# Fitting an antibody to a PH domain protein

The surface this antibody covers is a hydrophobic loop of leucines and a phenylalanine, with positively charged arginines around it on a neighboring loop, strands and a helix. It belongs to a PH domain-containing protein from Sodaliphilus pleomorphus, and the sequence here may be just one domain of it.

Target sequence: MAYEFTASRVSGDGNAVFPDKLIITDEFVIYRKSRVIGYKETKIRLSSVGSVSVRQHLLFADIIIESKGGNVIVARGFSRGEAREIADLLEE

Starting antibody Fv: VH: QITLKESGPTLVKPTQTLTLTCTFSGFSPTTGLIVDSWIRQPPGKALEWLALILNSGETYNNPSLKSRLTVTKDTSKNQVVLTMTNMDPVDTATYYCARILDDEYEAYWGQGTLVTVSS VL: DIQMTQSPSSLSTSVGDRVTITCRASQGIYDDLAWYQQKPGKAPKLLIYEASKLQSGVASRFSGSGSGTDFTFTISSLQPEDVATYFCQQLDPRNLTFGQGTKLEIK

A model of the two together, with the target as the first chain:
């Protein structure tokens, strides 16, 4: 089962914008940052997730995922409800 | 100076389509999340959220009005446009636009414009 | 489909009194709640977000508390300029539902 969450933040480069994505599979959490051309991914194995925290803003929130090895994903621009759902999924 | 200004007709007839424009000025450039909303308030009644559009272009509409509402934006003109179809006298209200700068915890509202729907 | 129910619908009290307004959500919303002040003929003004966090520039006599389904807005000592209608709003961007409002007046 794979879950896909689309961020409400974009690069804002011209009129052609693509949002970032956070993807949770059976083995990985994948943070896909959009670029003008293509994208860049950061991938952490679920067994390697050390901590997950939510940083809330007025309507939206950020997800901060730290691996046991010290790698960090900061995924920004999710609704507060989405951020809680993401955190719950990663705690399992 | 930061301002939001609603513009459009103040009188429409039943069944007509309402188009309102919100023009933003005085905001500094930001990389943060911008949330632009339309809210209405019938005379003497509660506020009702209508729709929002994000700086990504993503929109959310009030489910009770879903097919009647379209929100678009033109960043080059600093404008957000609400279109509401099939107007009815019960839609008579003051219509507000508002902007939330999510990362900054700031909320700005326009003065509102009264739209009357009558024959 | 979250409903927000405010109580009371109107309130008349004296300068210096403590004012309490409640808002109840039909289902749990954590602390995803804001309070607004709307003076006659004016647009609403955000006072409190995240149930209890005071907006910049808002007087310290205003406060909010609660989580889940039950929320409270308090004015510790009512001032004449606080005559307004107060609204709560749940903050799910998919449906930013307002309460019906509480009209506050001075006796």
């Amino acid at each position: 089962m794979a879950y896909e969450f689309t961020a409400s933040r974009v690069s804002g480069d011209g009129n052609a914008v693509f949002p970032d994505k956070l993807i949770i599979t059976d083995e990985f959490v994948i943070y896909r940052k959009s670029r003008v051309i293509g994208y860049k991914e950061t991938k952490i194995r679920l067994s390697s997730v050390g901590s997950v925290s939510v940083r809330q803003h007025l309507l939206f929130a950020d997800i901060i995922i730290e691996s046991k090895g010290g790698n960090v994903i900061v995924a920004r621009g999710f609704s507060r409800g989405e951020a809680r759902e993401i955190a719950d999924l990663l705690e399992e | 100076q930061i301002t939001l200004k609603e513009s459009g007709p103040t009188l429409v007839k039943p069944t007509q389509t309402l188009t309102l424009t919100c023009t933003f000025s005085g905001f500094s450039p930001t990389t943060g999340l911008i949330v632009d909303s339309w809210i209405r308030q019938p005379p003497g009644k509660a506020l009702e959220w209508l729709a929002l559009i994000l700086n990504s272009g993503e929109t959310y509409n009030n489910p009770s009005l879903k097919s009647r509402l379209t929100v678009t934006k033109d960043t080059s003109k600093n404008q957000v446009v609400l279109t509401m179809t099939n107007m009815d006298p019960v839609d008579t209200a003051t219509y507000y636009c508002a902007r939330i700068l999510d990362d900054e915890y700031e909320a700005y509202w326009g003065q509102g414009t009264l739209v009357t729907v009558s024959s | 489909d979250i409903q927000m129910t405010q109580s009371p619908s109107s309130l008349s009290t004296s300068v210096g009194d403590r004012v309490t307004i409640t808002c109840r959500a039909s289902q749990g919303i954590y602390d995803d709640l804001a309070w607004y002040q709307q003076k006659p003929g004016k647009a609403p003004k955000l006072l409190i977000y995240e149930a209890s966090k005071l907006q910049s520039g808002v007087a310290s006599r205003f406060s909010g508390s609660g989580s889940g389904t039950d929320f409270t807005f308090t004015i510790s000592s009512l001032q004449p300029e606080d005559v307004a209608t107060y609204f709560c709003q749940q903050l799910d961007p998919r449906n930013l539902t307002f309460g019906q409002g509480t009209k506050l007046e001075i006796k």

Antibody residues carry H: for the heavy chain or L: for the light chain, and target residues have no prefix. Numbering is sequential along each chain and follows no antibody scheme. All structures and binding effects here are computational predictions, with no experimental measurements behind them.

At the start, the antibody loop CDR-H3 lies against Leu58, Leu59 and Phe60, while acidic light-chain residues face Arg80 and Arg84 on the helix. A script chooses the edits, building each variant from the best design so far, called the baseline.

## 1. Edits across the heavy-chain loops

This variant changes H:glycine 32 to glutamine, H:serine 56 to histidine and H:aspartate 102 to serine. H:Gly32 grazes Arg9 and H:Ser56 rests against Ser8. H:Asp102, in CDR-H3, hydrogen-bonds to the backbone of Leu58, Leu59 and Phe60.

Predicted binding is greatly reduced, and the baseline stays. The variant cannot be placed reliably on the target. Serine may be too short to replace aspartate's grip on the backbone, but any of the edits could be responsible.

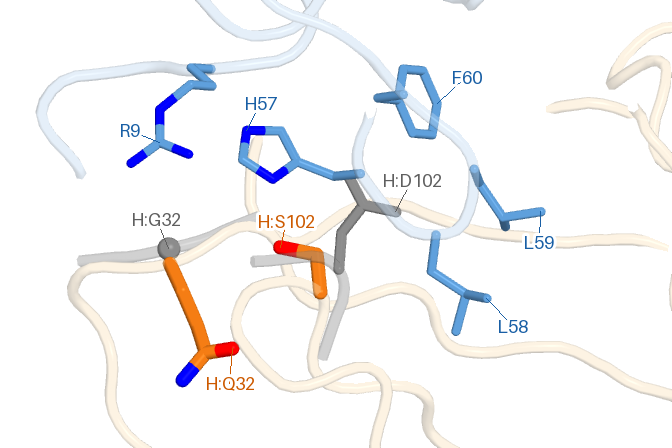
H:aspartate 102 to serine and H:glycine 32 to glutamine, laid onto the earlier pose, with old side chains gray, new ones orange, and target Arg9 and His57 through Phe60 blue. Each close-up shows one of several predicted models, with close polar atoms joined by dashes; the text goes by what most predictions agree on, which may be fewer bonds.

## 2. A ring in CDR-L3

The edit is L:proline 93 to phenylalanine, where the proline touches Phe60 and Ser79.

The variant is predicted to bind more tightly and becomes the baseline. L:Phe93 has the same partners, and its larger aromatic face probably covers Phe60 better. Heavy-chain contacts also rearrange: H:Leu33 trades Ser8 for Val10, and H:Ser56 gains a hydrogen bond to the Arg9 backbone.

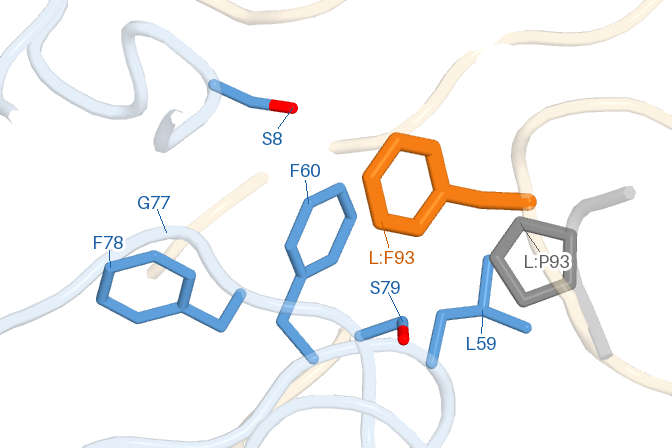
L:proline 93 to phenylalanine, with Leu59, Phe60 and Ser79.

## 3. An acid beside Leu59

Also in CDR-L3, this variant changes L:leucine 91 to aspartate. The leucine sits against Leu59.

The result is a large predicted loss, so the leucine stays. No dependable model of the complex emerges. A likely cause is the cost of stripping water from a charged group to bury it against a hydrophobic side chain.

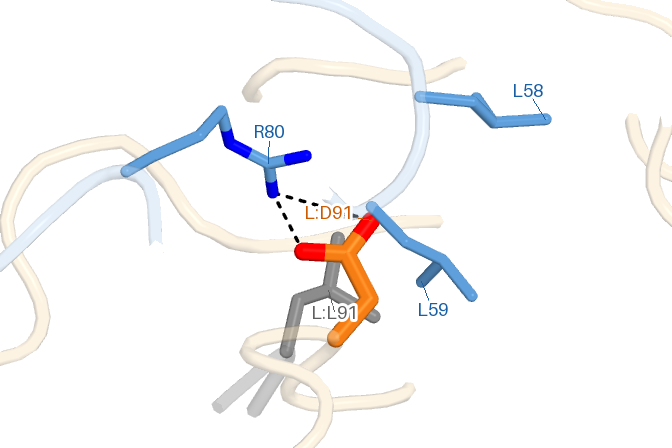
L:leucine 91 to aspartate, with Leu58, Leu59 and Arg80.

## 4. Exchanging rings at the helix

Next comes L:tyrosine 30 to histidine in CDR-L1. In the baseline, the tyrosine leans on Gly81 and Arg84.

Predicted binding is improved, and the edit is carried forward. L:His30 keeps only the Arg84 contact, while elsewhere H:Asp103 picks up a salt bridge to Arg76. The smaller ring may fit the helix more comfortably, though the contacts offer no clear explanation.

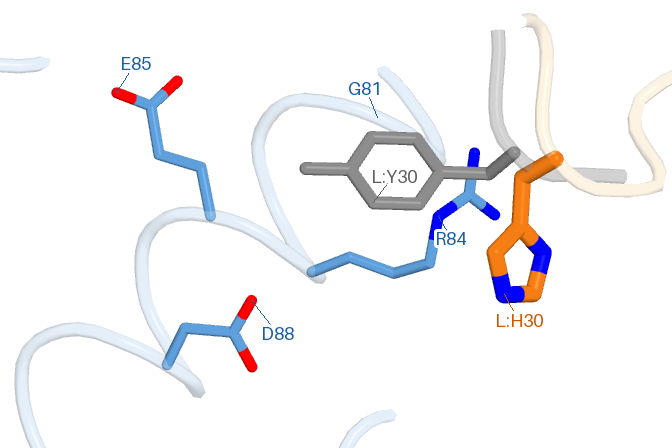
L:tyrosine 30 to histidine, with Gly81, Arg84, Glu85 and Asp88.

## 5. More bulk in CDR-H1

This variant changes H:valine 35 to tyrosine. The valine contacts Leu59.

It is a poorer predicted binder and is set aside. The tyrosine reaches Phe60 as well as Leu59, but the bridge from H:Asp103 to Arg76 disappears. The larger ring may push its neighbors out of place, a reminder that touching more of the target need not help.

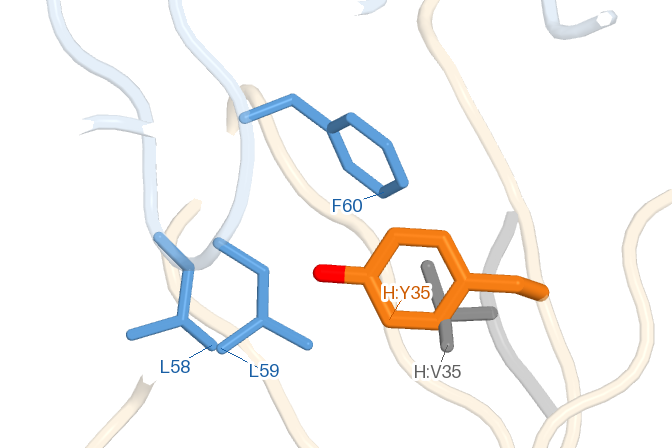
H:valine 35 to tyrosine, with Leu58, Leu59 and Phe60.

## 6. Neutral side chains for acids

H:aspartate 102 to serine now comes with L:aspartate 32 to glutamine and L:glutamate 50 to glutamine. H:Asp102 holds the hydrophobic loop's backbone, L:Asp32 forms salt bridges with Arg80 and Arg84, and L:Glu50 pairs with Arg80.

The variant is predicted to bind far more weakly, and none of its edits is kept. Its position on the target is uncertain. Removing these charges plausibly loosens both the loop and the helix, although the effects cannot be separated.

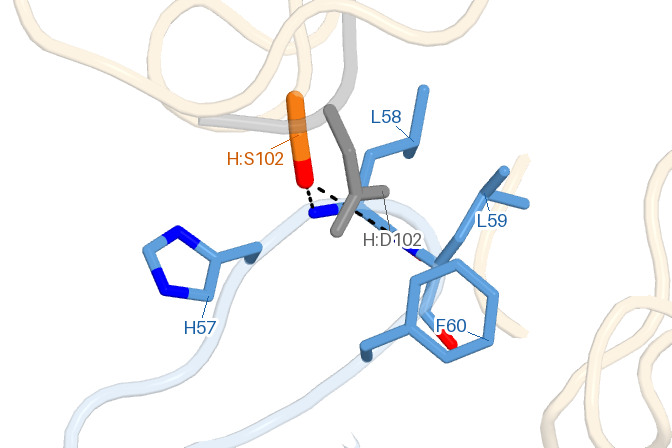
H:aspartate 102 to serine, with His57 through Phe60.

## 7. Edits in CDR-H2 and CDR-H3

The edits are H:leucine 54 to valine, H:glycine 57 to asparagine and H:aspartate 102 to proline. H:Leu54 touches Phe60, H:Gly57 just brushes Arg9, and H:Asp102 bonds to the backbone from Leu58 to Phe60.

Predicted binding is sharply reduced, leaving the baseline in place. H:Val54 meets Val10 instead, and H:Asn57 finds no lasting partner. H:Pro102 keeps a backbone-to-backbone bond with Leu58, but its side chain cannot hydrogen-bond. That loss is a reasonable suspect, though the other edits may contribute.

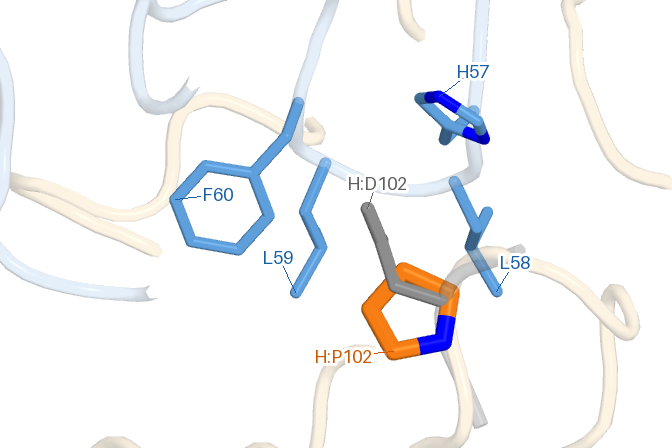
H:aspartate 102 to proline, with His57 through Phe60.

## 8. A shorter acid in CDR-L2

This variant changes L:glutamate 50 to aspartate. The glutamate lies against Arg80 and forms a salt bridge with it.

Predicted binding is essentially unchanged, so the baseline keeps glutamate. Aspartate preserves the bridge without the packing, which suggests that side-chain length matters little here.

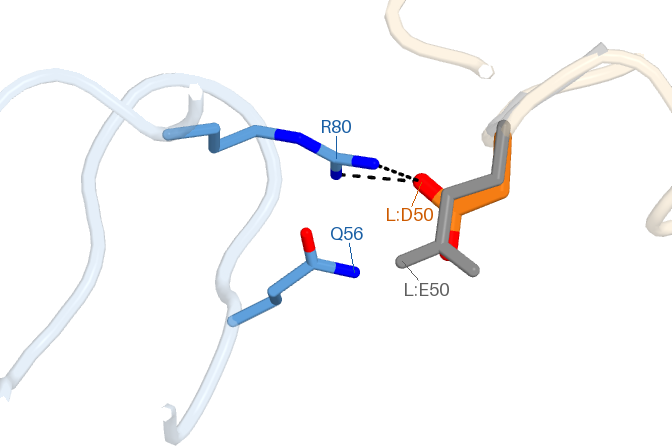
L:glutamate 50 to aspartate, with Gln56 and Arg80.

## 9. An arginine near Ser8

The edit is H:tyrosine 60 to arginine in CDR-H2, where the tyrosine hydrogen-bonds to Ser8.

This is a much poorer predicted binder, and the edit is dropped. Arginine still bonds to Ser8, but H:Asp103 leaves His57 and L:Arg94 loses a salt bridge to Glu82. The local contact does not explain so large a loss; added positive charge may be unwelcome near this arginine-rich surface.

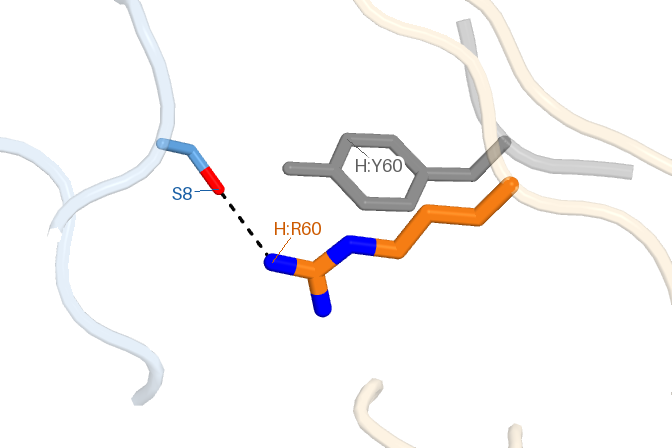
H:tyrosine 60 to arginine, with Ser8.

## 10. Edits around the hydrophobic loop

This variant combines H:leucine 33 to phenylalanine, H:tyrosine 105 to aspartate and L:tyrosine 49 to tryptophan. H:Leu33, in CDR-H1, touches Val10 and Phe60. H:Tyr105, in CDR-H3, rests on His57 and Leu58 and bonds to the backbone of Gln56 and His57. The framework residue L:Tyr49 contacts Leu58.

Together they give a predicted gain and form the new baseline. The antibody shifts on the target, with H:Phe33 settling among Ser8, Arg9, Phe60 and Gly77, and L:Trp49 covering His57 and Leu58. H:Asp105 forms a salt bridge with Arg55 and hydrogen-bonds to His57 and the Leu58 backbone. Broader rings and a matching charge could all help, but no single edit can take the credit.

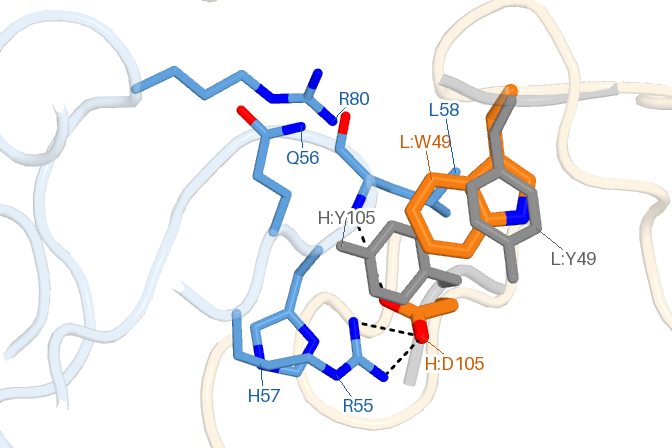
H:tyrosine 105 to aspartate and L:tyrosine 49 to tryptophan, with the old binder laid onto the new pose near Arg55, His57 and Leu58.

## 11. Redistributing rings and charge

Here the edits are H:phenylalanine 33 to aspartate, L:aspartate 32 to tryptophan and L:phenylalanine 93 to leucine. Both phenylalanines touch Phe60, with H:Phe33 also meeting Ser8, Arg9 and Gly77. L:Asp32 pairs with Arg80 and Arg84.

The predicted loss is large, and the baseline holds. In a shifted pose, H:Asp33 leaves Phe60 and forms a salt bridge with Arg76. L:Trp32 lies against Arg80 and Gly81 without the old salt bridges, while L:Leu93 touches Leu59 and Phe60. The new contacts probably cannot repay the lost aromatic cover and charge pairing at the helix.

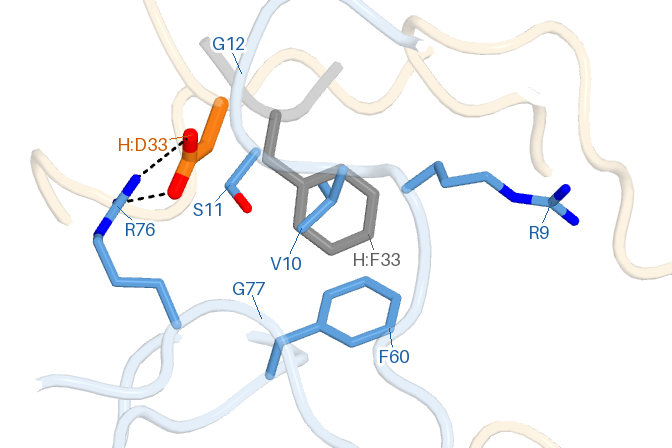
H:phenylalanine 33 to aspartate, with Val10, Ser11, Phe60 and Arg76.

## 12. A lysine in CDR-H1

The only edit is H:phenylalanine 33 to lysine, replacing the ring that sits among Ser8, Arg9, Phe60 and Gly77.

The variant is predicted to bind more weakly, so phenylalanine remains. Lysine touches Val10 and Phe60 and forms a salt bridge with Asp62, but it also approaches the positive Arg76. Repulsion and the loss of the ring's flat surface likely outweigh the new bridge.

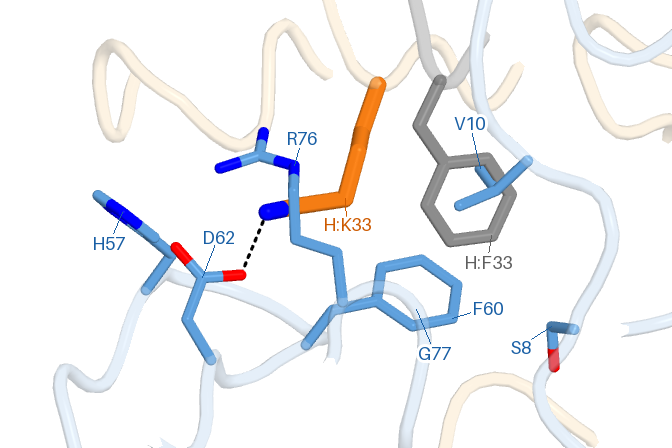
H:phenylalanine 33 to lysine, with Val10, Phe60, Asp62 and Arg76.

## 13. Revisiting starting residues

This variant changes H:phenylalanine 33 to leucine, L:tryptophan 49 to tyrosine and L:phenylalanine 93 to proline. In the baseline, the phenylalanines both contact Phe60, and the tryptophan covers His57 and Leu58.

Predicted binding is greatly reduced, and the reversions are discarded. H:Leu33 keeps Arg9 and Phe60 but misses Ser8 and Gly77, L:Tyr49 reaches only Leu58, and L:Pro93 still touches Phe60. Hydrogen bonds to His57 also vanish. The larger rings seem to matter as a group, since new salt bridges to Arg80 do not compensate.

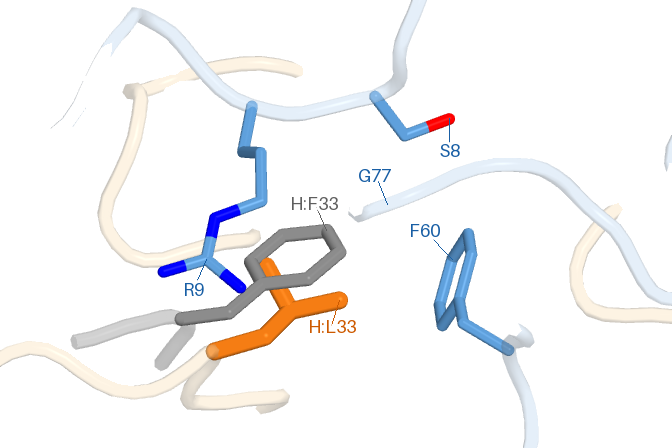
H:phenylalanine 33 to leucine, with Ser8, Arg9, Phe60 and Gly77.

## 14. Reversing a charge near Arg55

The edit is L:lysine 53 to aspartate in CDR-L2. The lysine sits close to Arg55, which is also positive.

There is no appreciable predicted gain or loss, and the baseline keeps lysine. Aspartate makes no consistent contact with the target. Water may screen charges at this position, leaving little repulsion to relieve.

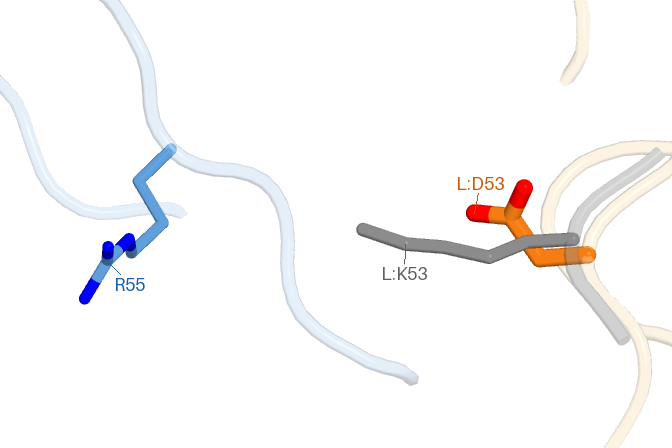
L:lysine 53 to aspartate, with Arg55.

## 15. Reversing a charge near Gln56

This variant changes L:glutamate 50 to arginine. In the current baseline, the glutamate touches and hydrogen-bonds to Gln56.

Predicted binding is about the same, so the edit is not adopted. Arginine lies against Gln56 and Arg80, while L:Asp31 switches its salt bridge from Arg84 to Arg80. This region appears able to rearrange around either charge.

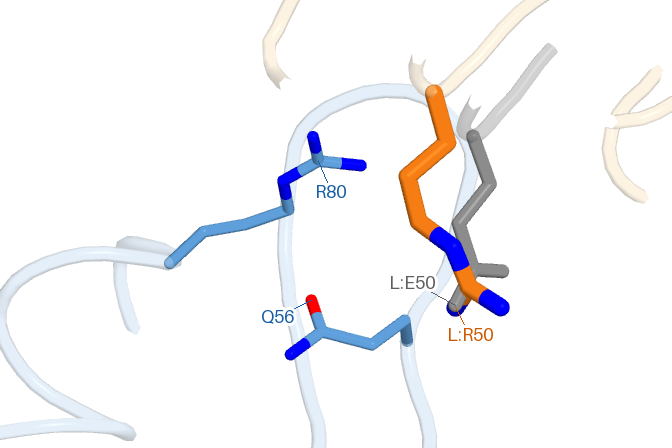
L:glutamate 50 to arginine, with Gln56 and Arg80.

## What this target wants from a binder

The best design is variant 10, a far better predicted binder than the start. It carries H:Phe33, H:Asp105, L:His30, L:Trp49 and L:Phe93, and its interface is modelled with confidence.

Final sequence: VH: QITLKESGPTLVKPTQTLTLTCTFSGFSPTTGFIVDSWIRQPPGKALEWLALILNSGETYNNPSLKSRLTVTKDTSKNQVVLTMTNMDPVDTATYYCARILDDEDEAYWGQGTLVTVSS VL: DIQMTQSPSSLSTSVGDRVTITCRASQGIHDDLAWYQQKPGKAPKLLIWEASKLQSGVASRFSGSGSGTDFTFTISSLQPEDVATYFCQQLDFRNLTFGQGTKLEIK

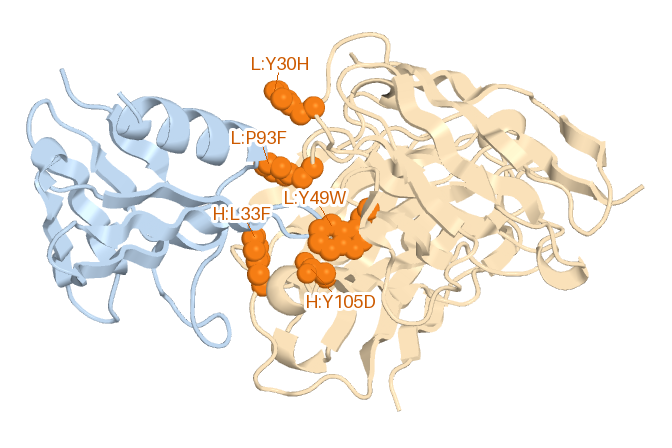
The whole final complex, with the target pale blue, the binder pale orange and side chains that differ from the start as orange spheres.

The predictions favor hydrophobic cover for the loop from Leu58 to Phe60. H:Phe33 and L:Phe93 put aromatic rings against Phe60, L:Trp49 covers Leu58, and the aliphatic H:Val35, H:Ile100 and L:Leu91 meet Leu59. At the helix, histidine is favored over tyrosine at L:30.

They also favor acids with definite partners: H:Asp102 on the loop's backbone, H:Asp105 at Arg55 and His57, and L:Asp32 at Arg80 and Arg84. These positions change only alongside others, so their individual importance is inferred. Charge at L:50 and L:53 makes little predicted difference.

The choices to avoid, by these predictions, are a charged side chain at L:91 or H:33, a bulky ring at H:35, arginine at H:60, and combinations that remove H:Asp102 or strip the large rings from around the hydrophobic loop.